Mutating a minibinder against a Bacteroidales nucleotidyltransferase domain protein

The starting design was a helical minibinder of 66 residues, and it had no dependable modelled position on its target, a nucleotidyltransferase domain-containing protein from Bacteroidales. Every structure and effect described here is a computed prediction, and none has been checked in the lab.

Target sequence: MRHQQVINQIRQLLKRVVPEAEVILYGSQARGDAQNESDIDLLILINDKVLTPEYEHTIIRALYELEVASGVIISPIIMSHQQWNNRPFHTPFSINIMNEGVIL

Starting binder: MTKEEAIEYLAQEILDYAPEIGEAGKQEIKSVLEERSEEYVYYLVDKYLKTGDIASLYSKLILYIN

The predicted pose of the binder on its target:
Amino acid sequence: MRHQQVINQIRQLLKRVVPEAEVILYGSQARGDAQNESDIDLLILINDKVLTPEYEHTIIRALYELEVASGVIISPIIMSHQQWNNRPFHTPFSINIMNEGVIL
Amino acid sequence: MTKEEAIEYLAQEILDYAPEIGEAGKQEIKSVLEERSEEYVYYLVDKYLKTGDIASLYSKLILYIN
Repeated sequence: MRHQQVINQIRQLLKRVVPEAEVILYGSQARGDAQNESDIDLLILINDKVLTPEYEHTIIRALYELEVASGVIISPIIMSHQQWNNRPFHTPFSINIMNEGVIL
Repeated sequence: MTKEEAIEYLAQEILDYAPEIGEAGKQEIKSVLEERSEEYVYYLVDKYLKTGDIASLYSKLILYIN
């Protein structure tokens, strides 16, 4: 219940802050086996031409404020679609994201 | 701590965890972190200190390489 509220708040927040981003929930929350202390794991994919250090700062600041307010750890990975699609190899970690990820 | 100090801290923790990457691997991790915003680097330090999960940090950072 608490984590579902925070996930909904993340969805609303990121639609406002980065409306064109594809936001993928992965890990225990996406699998449905999250415990009370489980992180909310996010992959945030943004257009190459838009992703700058300043834009990243804005996203991280917003998510951190929500983390503080909610008491739930939010663990973002922020990269471009090109970076995600052009990785030189697939680790078990990245394969798990591709298989279990839920688009928010 | 400064951004540079935070980068060195995280990169050294990763090298200690995965010594097979060597000093060359450590420098590659530092290059990845230097490209991130200062706030993101501090956020990663905060997460690592709270969780102690260096493996998760490493897995995420190598996604940025190449």

Each variant was built on the best design so far and compared with it. Mutations always refer to the binder, and target residues are identified as such.

The first variant, R36E, was predicted to weaken binding. It reversed a charge in a binder loop, but neither version settled convincingly on the target, so there were no contacts to explain the loss.

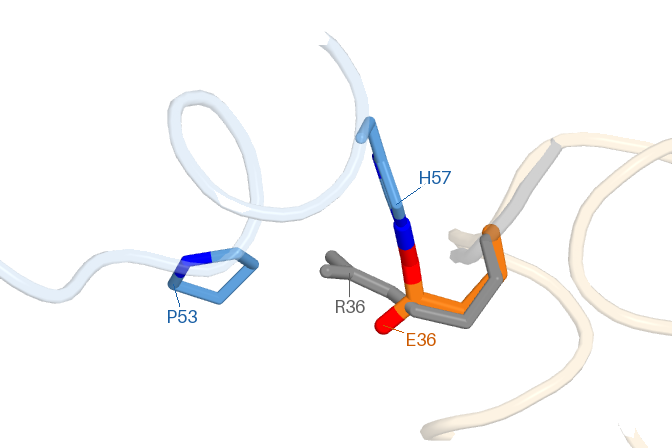
R36E near target P53 and H57, with the old binder laid onto the new pose; in close-ups the old side chain is gray, the new one orange and the target's residues blue. These views use one predicted model apiece and draw its polar contacts as dashes; the discussion ignores those that don't recur across predictions.

R36K/K60Y was also expected to weaken binding. It kept the loop's positive charge while replacing a lysine in helix 4 with an aromatic ring. The placement remained uncertain, neither mutation could be singled out, and the starting design stayed.

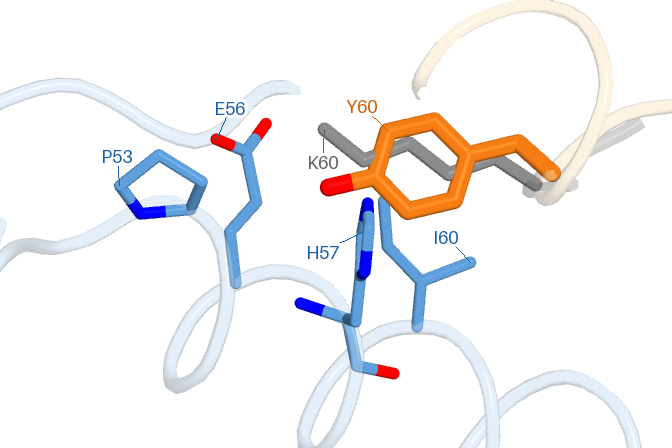
K60Y near target P53, E56, H57 and I60, with the old binder laid onto the new pose.

With E13H/S59N, predicted binding strengthened, and a well-defined complex appeared. N59 in helix 4 rested against target F93, while H13 in helix 1 made no lasting contact. It is tempting to credit the residue that touched the target, but the two changed together. This became the best design so far.

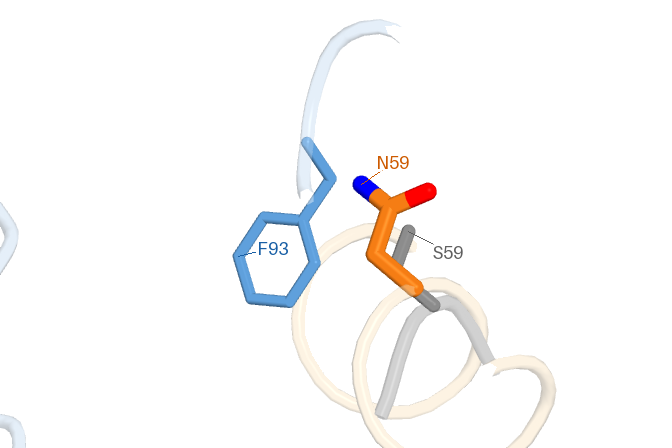
S59N beside target F93.

Y43K/K60Q weakened modelled binding. Y43 in helix 3 had lain against target I60, Y64 and P76, with hydrogen bonds to target E67 and the backbone of target I74. K60 had formed a salt bridge with target D41 and leaned on target I77 and F93. After the mutations the binder had no reliable placement. Putting a charge on a greasy patch and removing one from a salt bridge were both plausible causes.

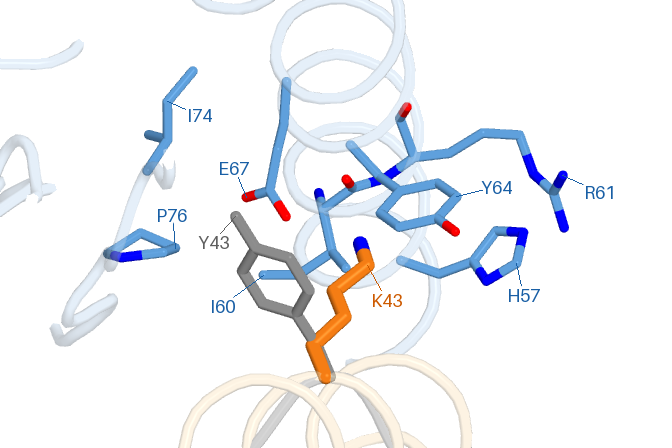
Y43K among target H57, I60, R61, Y64, E67, I74 and P76, with the variant laid onto the earlier design's pose.

For K47E/Y64M, the prediction was weaker binding. K47 in helix 3 had paired with target E67 and touched target I73. Binder Y64 in helix 4 had covered target strand residues I77, I78 and M79 and hydrogen bonded to the backbone of target I78. The variant no longer docked in a definite way. Glutamate would be expected to repel target E67, and methionine lacks tyrosine's hydroxyl, so either could have contributed.

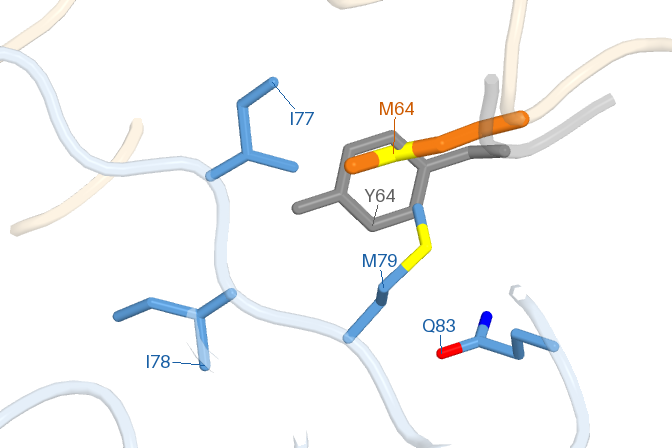
Y64M near target I77, I78, M79 and Q83, with the variant laid onto the earlier design's pose.

K50Y/N59L was predicted to weaken binding, and the binder adopted a different pose. K50 in helix 3 had made a salt bridge to target E67 and touched target I73, whereas Y50 found no steady partner. L59 only grazed target H57, in place of the contact N59 had with target F93. Losing the charge pair may have helped dislodge the binder.

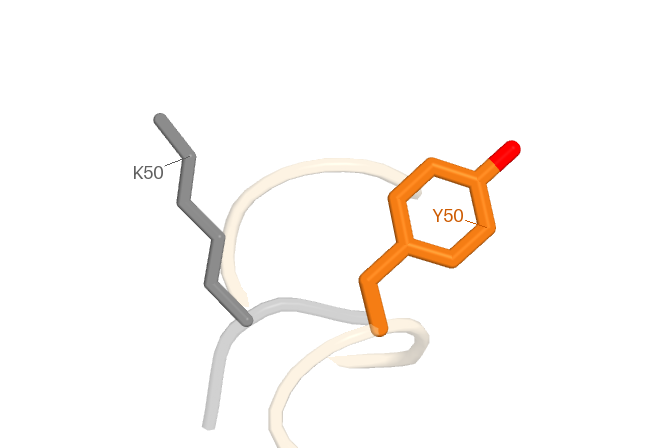
K50Y with the old binder laid onto the new pose and no target residue close enough to draw.

The variant Y42L/L44F strengthened predicted binding. Neither of these helix 3 positions was in steady contact with the target before or after. The gains appeared elsewhere: binder Y40 now packed against target I78 and hydrogen bonded to its backbone, and binder L63 reached target M79. The swaps may have adjusted the binder's own packing and so the way it presented its helices. Both were carried forward alongside E13H/S59N.

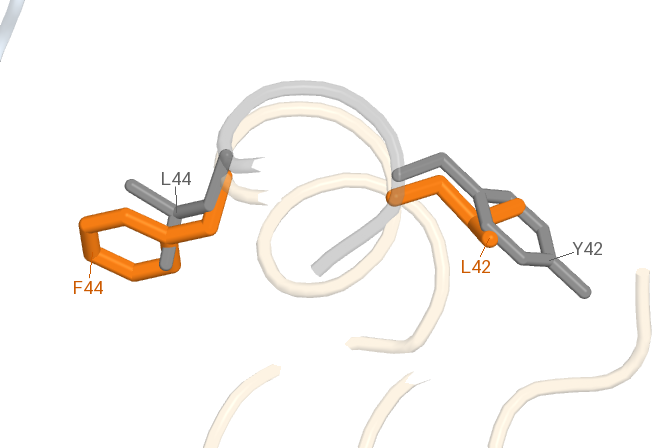
Y42L and L44F, with no target residue close enough to draw.

Y43Q/L63F weakened computed binding sharply. Q43 stayed against target I60 and Y64 and hydrogen bonded to the backbone of target I60, but lost tyrosine's contacts with target P76, E67 and I74. In helix 4, L63 had sat among target I77, M79, W84 and F93. F63 gave up target I77, added target R87, S94 and I97, and made a backbone hydrogen bond to target R87. Meanwhile binder S37 lost its hydrogen bond to target E56, and Y40 its packing on target I78. The larger ring may have shifted the binder, or glutamine may have been too polar for its patch.

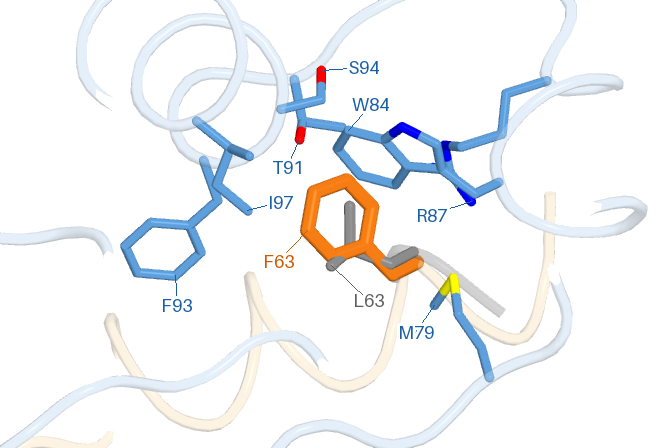
L63F among target M79, W84, R87, T91, F93, S94 and I97.

K47G/L63F was predicted to weaken binding. Glycine removed the salt bridge to target E67 and the contact with target I73, and it also tends to destabilize helices. F63 again traded target I77 for target R87 and S94, and N59 came away from target F93. Phenylalanine had now featured in two weaker variants, though never on its own.

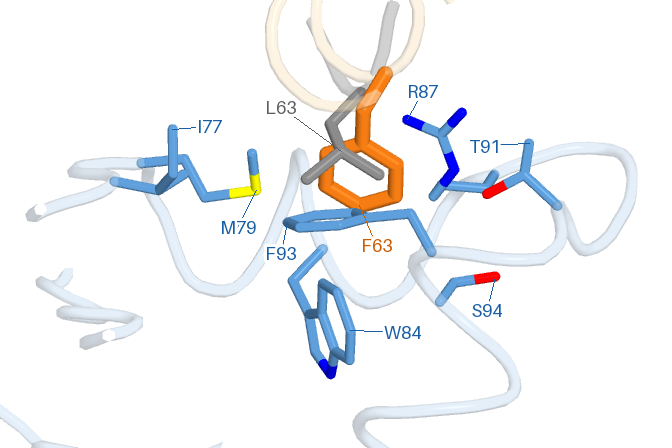
L63F with target I77, M79, W84, R87, T91, F93 and S94.

E39D/N59S left predicted binding about the same. The shorter D39 in helix 3 kept the hydrogen bond and packing with target H57 but no longer reached target I60. Serine touched target F93 as asparagine had. Unless the effects cancelled, both positions tolerated a smaller polar residue, which also cautions against crediting N59 for the earlier gain. The best design so far kept E39 and N59.

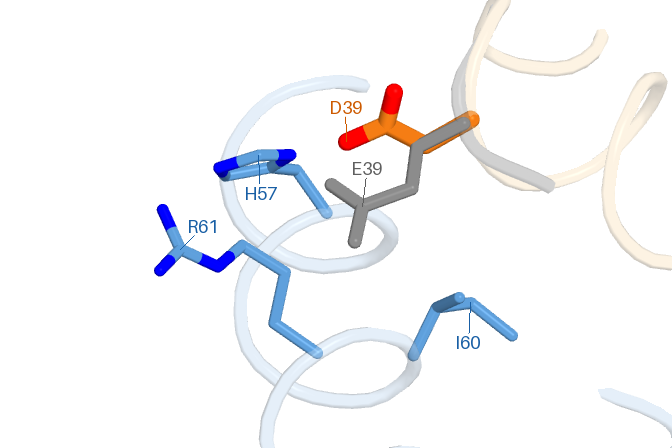
E39D beside target H57, I60 and R61.

The single mutation Y43M was predicted to strengthen binding greatly. Methionine kept the packing on target I60 and P76, while giving up target Y64 and the hydrogen bonds to target E67 and I74. Binder K47 now hydrogen bonded to the backbone of target I74, although it stopped packing on target I73. Backbone hydrogen bonds linking S37 to target E56 and Y40 to target P76 also disappeared. A slim, flexible, nonpolar side chain probably fitted this patch better than a rigid ring, even with less to touch. M43 joined the best design so far.

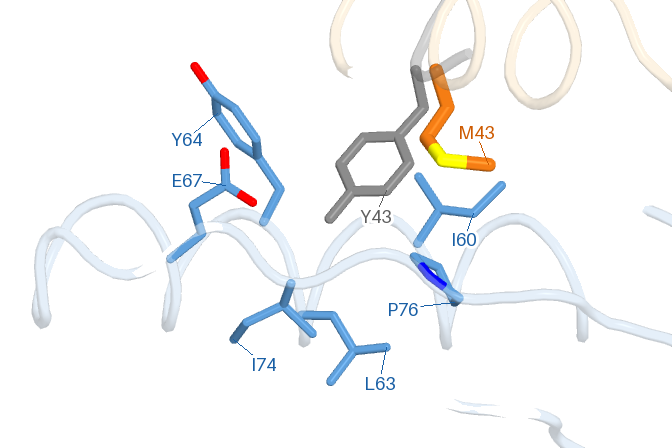
Y43M among target I60, L63, Y64, E67, I74 and P76.

With T51Y/I65W, modelled binding weakened greatly. Each larger residue kept its predecessor's partner, target I73 for position 51 in helix 3 and target F89 for position 65 in the loop at the binder's tail. However, K50 left target I73 and K60 lost its salt bridge to target D41. The added bulk may have pushed these neighbours out of place.

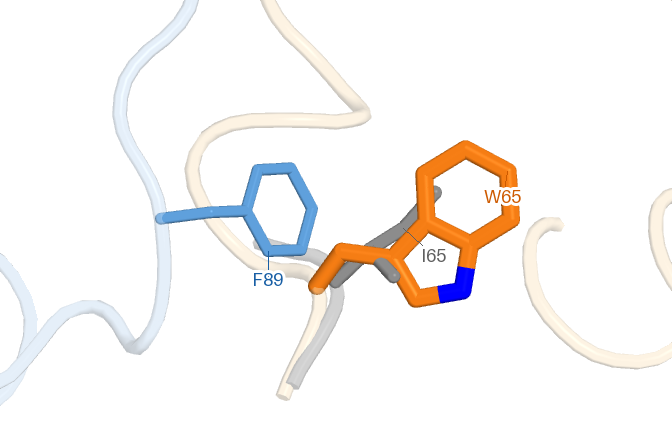
I65W beside target F89.

R36E/T51N caused a large drop in predicted binding and left the docking uncertain. R36 had been paired with target E56, and T51 had touched target I73. Glutamate facing glutamate is a likely problem, consistent with the earlier result for R36E alone, although asparagine also removed threonine's methyl group from beside a nonpolar residue.

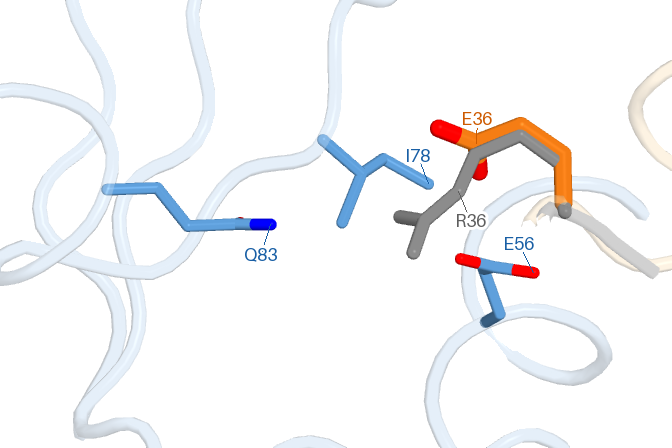
R36E near target E56, I78 and Q83, with the variant laid onto the earlier design's pose.

L63I by itself was expected to weaken binding. Leucine was by now nestled among target I77, M79, W84, R87, F93 and S94, and isoleucine retained only target M79, W84 and F93. The two are isomers, but isoleucine branches closer to the backbone. This pocket therefore seemed to select for shape as well as hydrophobicity, which would fit the phenylalanine variants too.

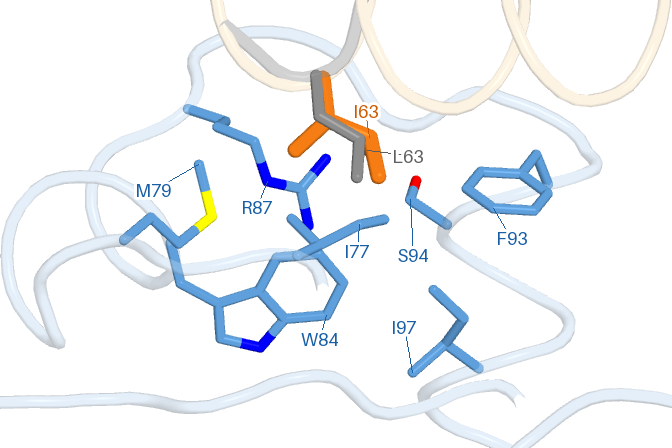
L63I among target I77, M79, W84, R87, F93, S94 and I97.

For Y40H/K50I, the prediction was much weaker binding, with no settled placement. Y40 in helix 3 had packed against target E56, I60 and I78 and hydrogen bonded to the backbone of target I78. Histidine is shorter and more polar, and probably could not do both jobs. Isoleucine at 50 also removed a salt bridge to target E67, so the cost could not be divided between them.

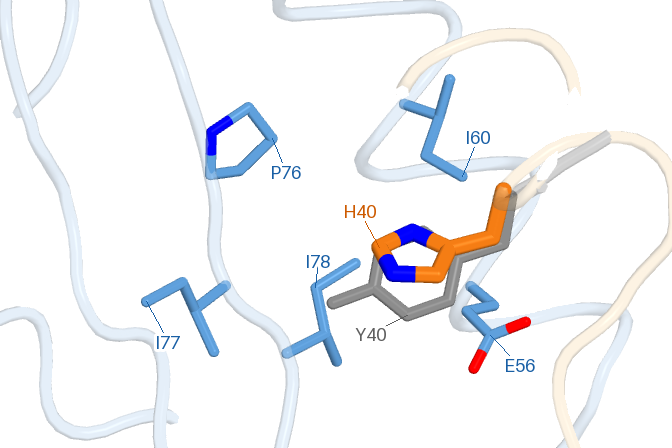
Y40H near target E56, I60, P76, I77 and I78, with the variant laid onto the earlier design's pose.

Y64E alone weakened predicted binding severely, and the binder lost its defined position. The tyrosine had covered target I77 and M79 while hydrogen bonding to the backbone of target I78. Glutamate offers little nonpolar surface and normally cannot donate a hydrogen bond. Together with the earlier methionine variant, this suggested that the ring and hydroxyl both suited the site.

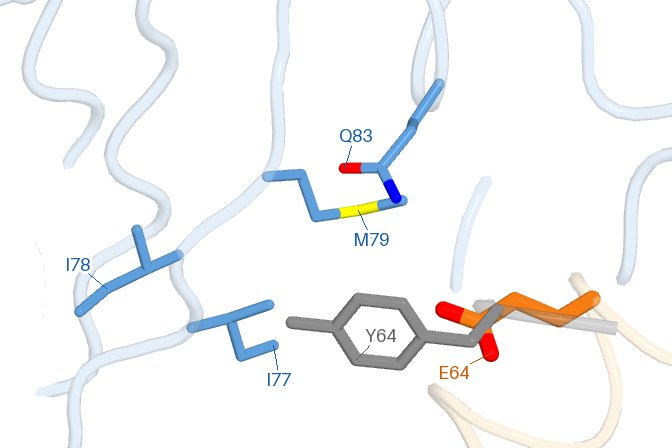
Y64E near target I77, I78, M79 and Q83, with the variant laid onto the earlier design's pose.

M43W was predicted to weaken binding by a wide margin. Tryptophan kept target I60 and P76, added target L63, Y64 and E67, and hydrogen bonded to target E67. Yet S37 lost its hydrogen bond to target E56, E39 left target I60, and Y40 switched its hydrogen bond from the backbone of target I78 to that of target P76. The big ring probably made its own contacts at the expense of how helix 3 was seated.

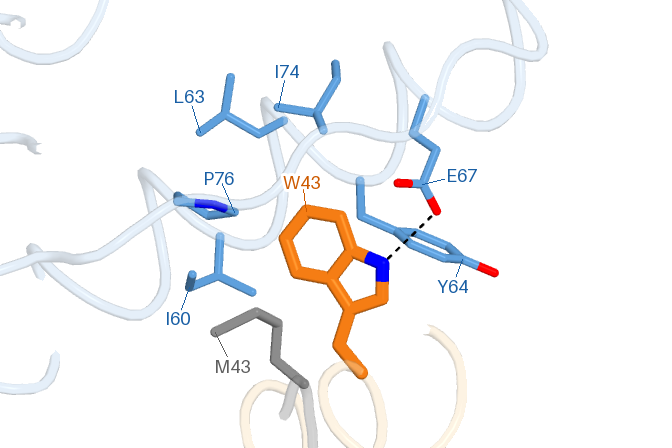
M43W among target I60, L63, Y64, E67, I74 and P76.

With T51N/K60M, computed binding fell steeply. M60 still packed on target I77 and F93 but could not form the salt bridge to target D41. N51 lost target I73, K50 came away from target E67 and I73, and binder I62 left target T91. The missing charge and the loosened end of helix 3 could each have mattered.

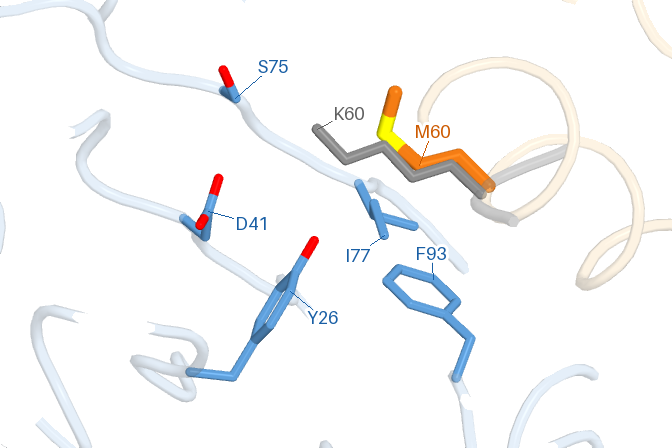
K60M with target Y26, D41, S75, I77 and F93.

I62K was expected to make binding much weaker. The isoleucine in helix 4 had packed against target T91, whereas lysine only brushed target R87, and Y40 lost its packing on target I78. Replacing a nonpolar contact with a positive charge near an arginine is a plausible cause, though the local contacts hardly explain a drop this large.

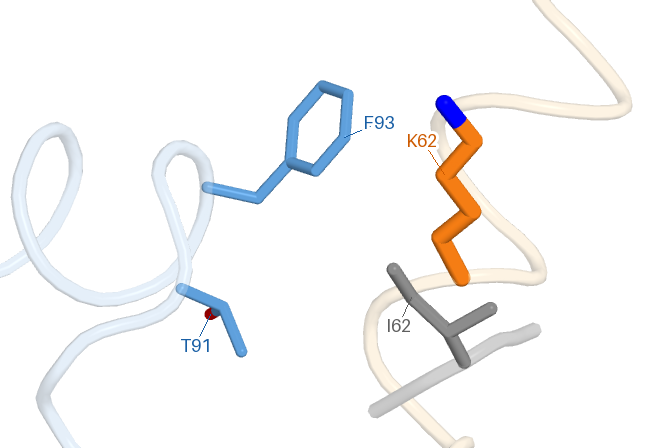
I62K near target T91 and F93.

The best design overall was the one reached with Y43M, carrying E13H/Y42L/Y43M/L44F/S59N. It had a confidently modelled interface and was predicted to bind far more strongly than the start.

Final binder: MTKEEAIEYLAQHILDYAPEIGEAGKQEIKSVLEERSEEYVLMFVDKYLKTGDIASLYNKLILYIN

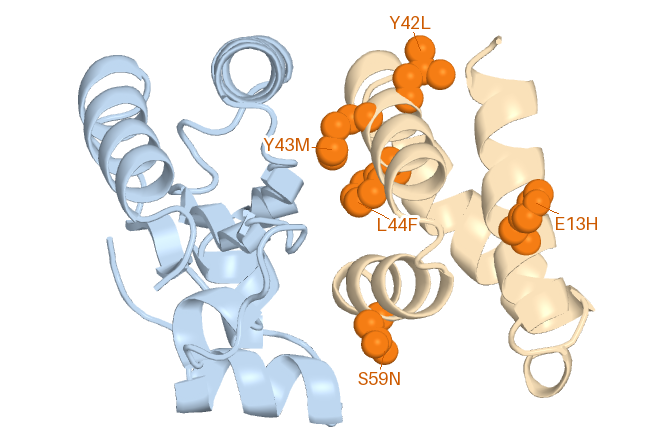
The whole final complex, with the target pale blue, the binder pale orange and the side chains that differ from the start as orange spheres.

The predictions favor a binder that lays helices 3 and 4 across the target's nonpolar strand residues P76 to M79 and the surfaces on either side. The clearest preferences, from single mutations, were methionine at 43 against target I60 and P76, leucine at 63 in the pocket around target M79, W84 and F93, tyrosine at 64 reaching the backbone of target I78, and isoleucine at 62 against target T91. Tyrosine at 40, also bonded to the backbone of target I78, looked important, though it was only changed in a pair.

Around that core, the predictions favor positive charges facing the target's acids: R36 with target E56, K47 and K50 with target E67, and K60 with target D41, mostly on the evidence of paired mutations. Modestly sized residues appeared to suit 51 and 65, small polar ones were tolerated at 39 and 59, and L42 with F44 helped without steady target contact. The things to avoid were reversing or removing those positive charges, putting charges on the nonpolar contacts, and installing larger rings merely to touch more of the target.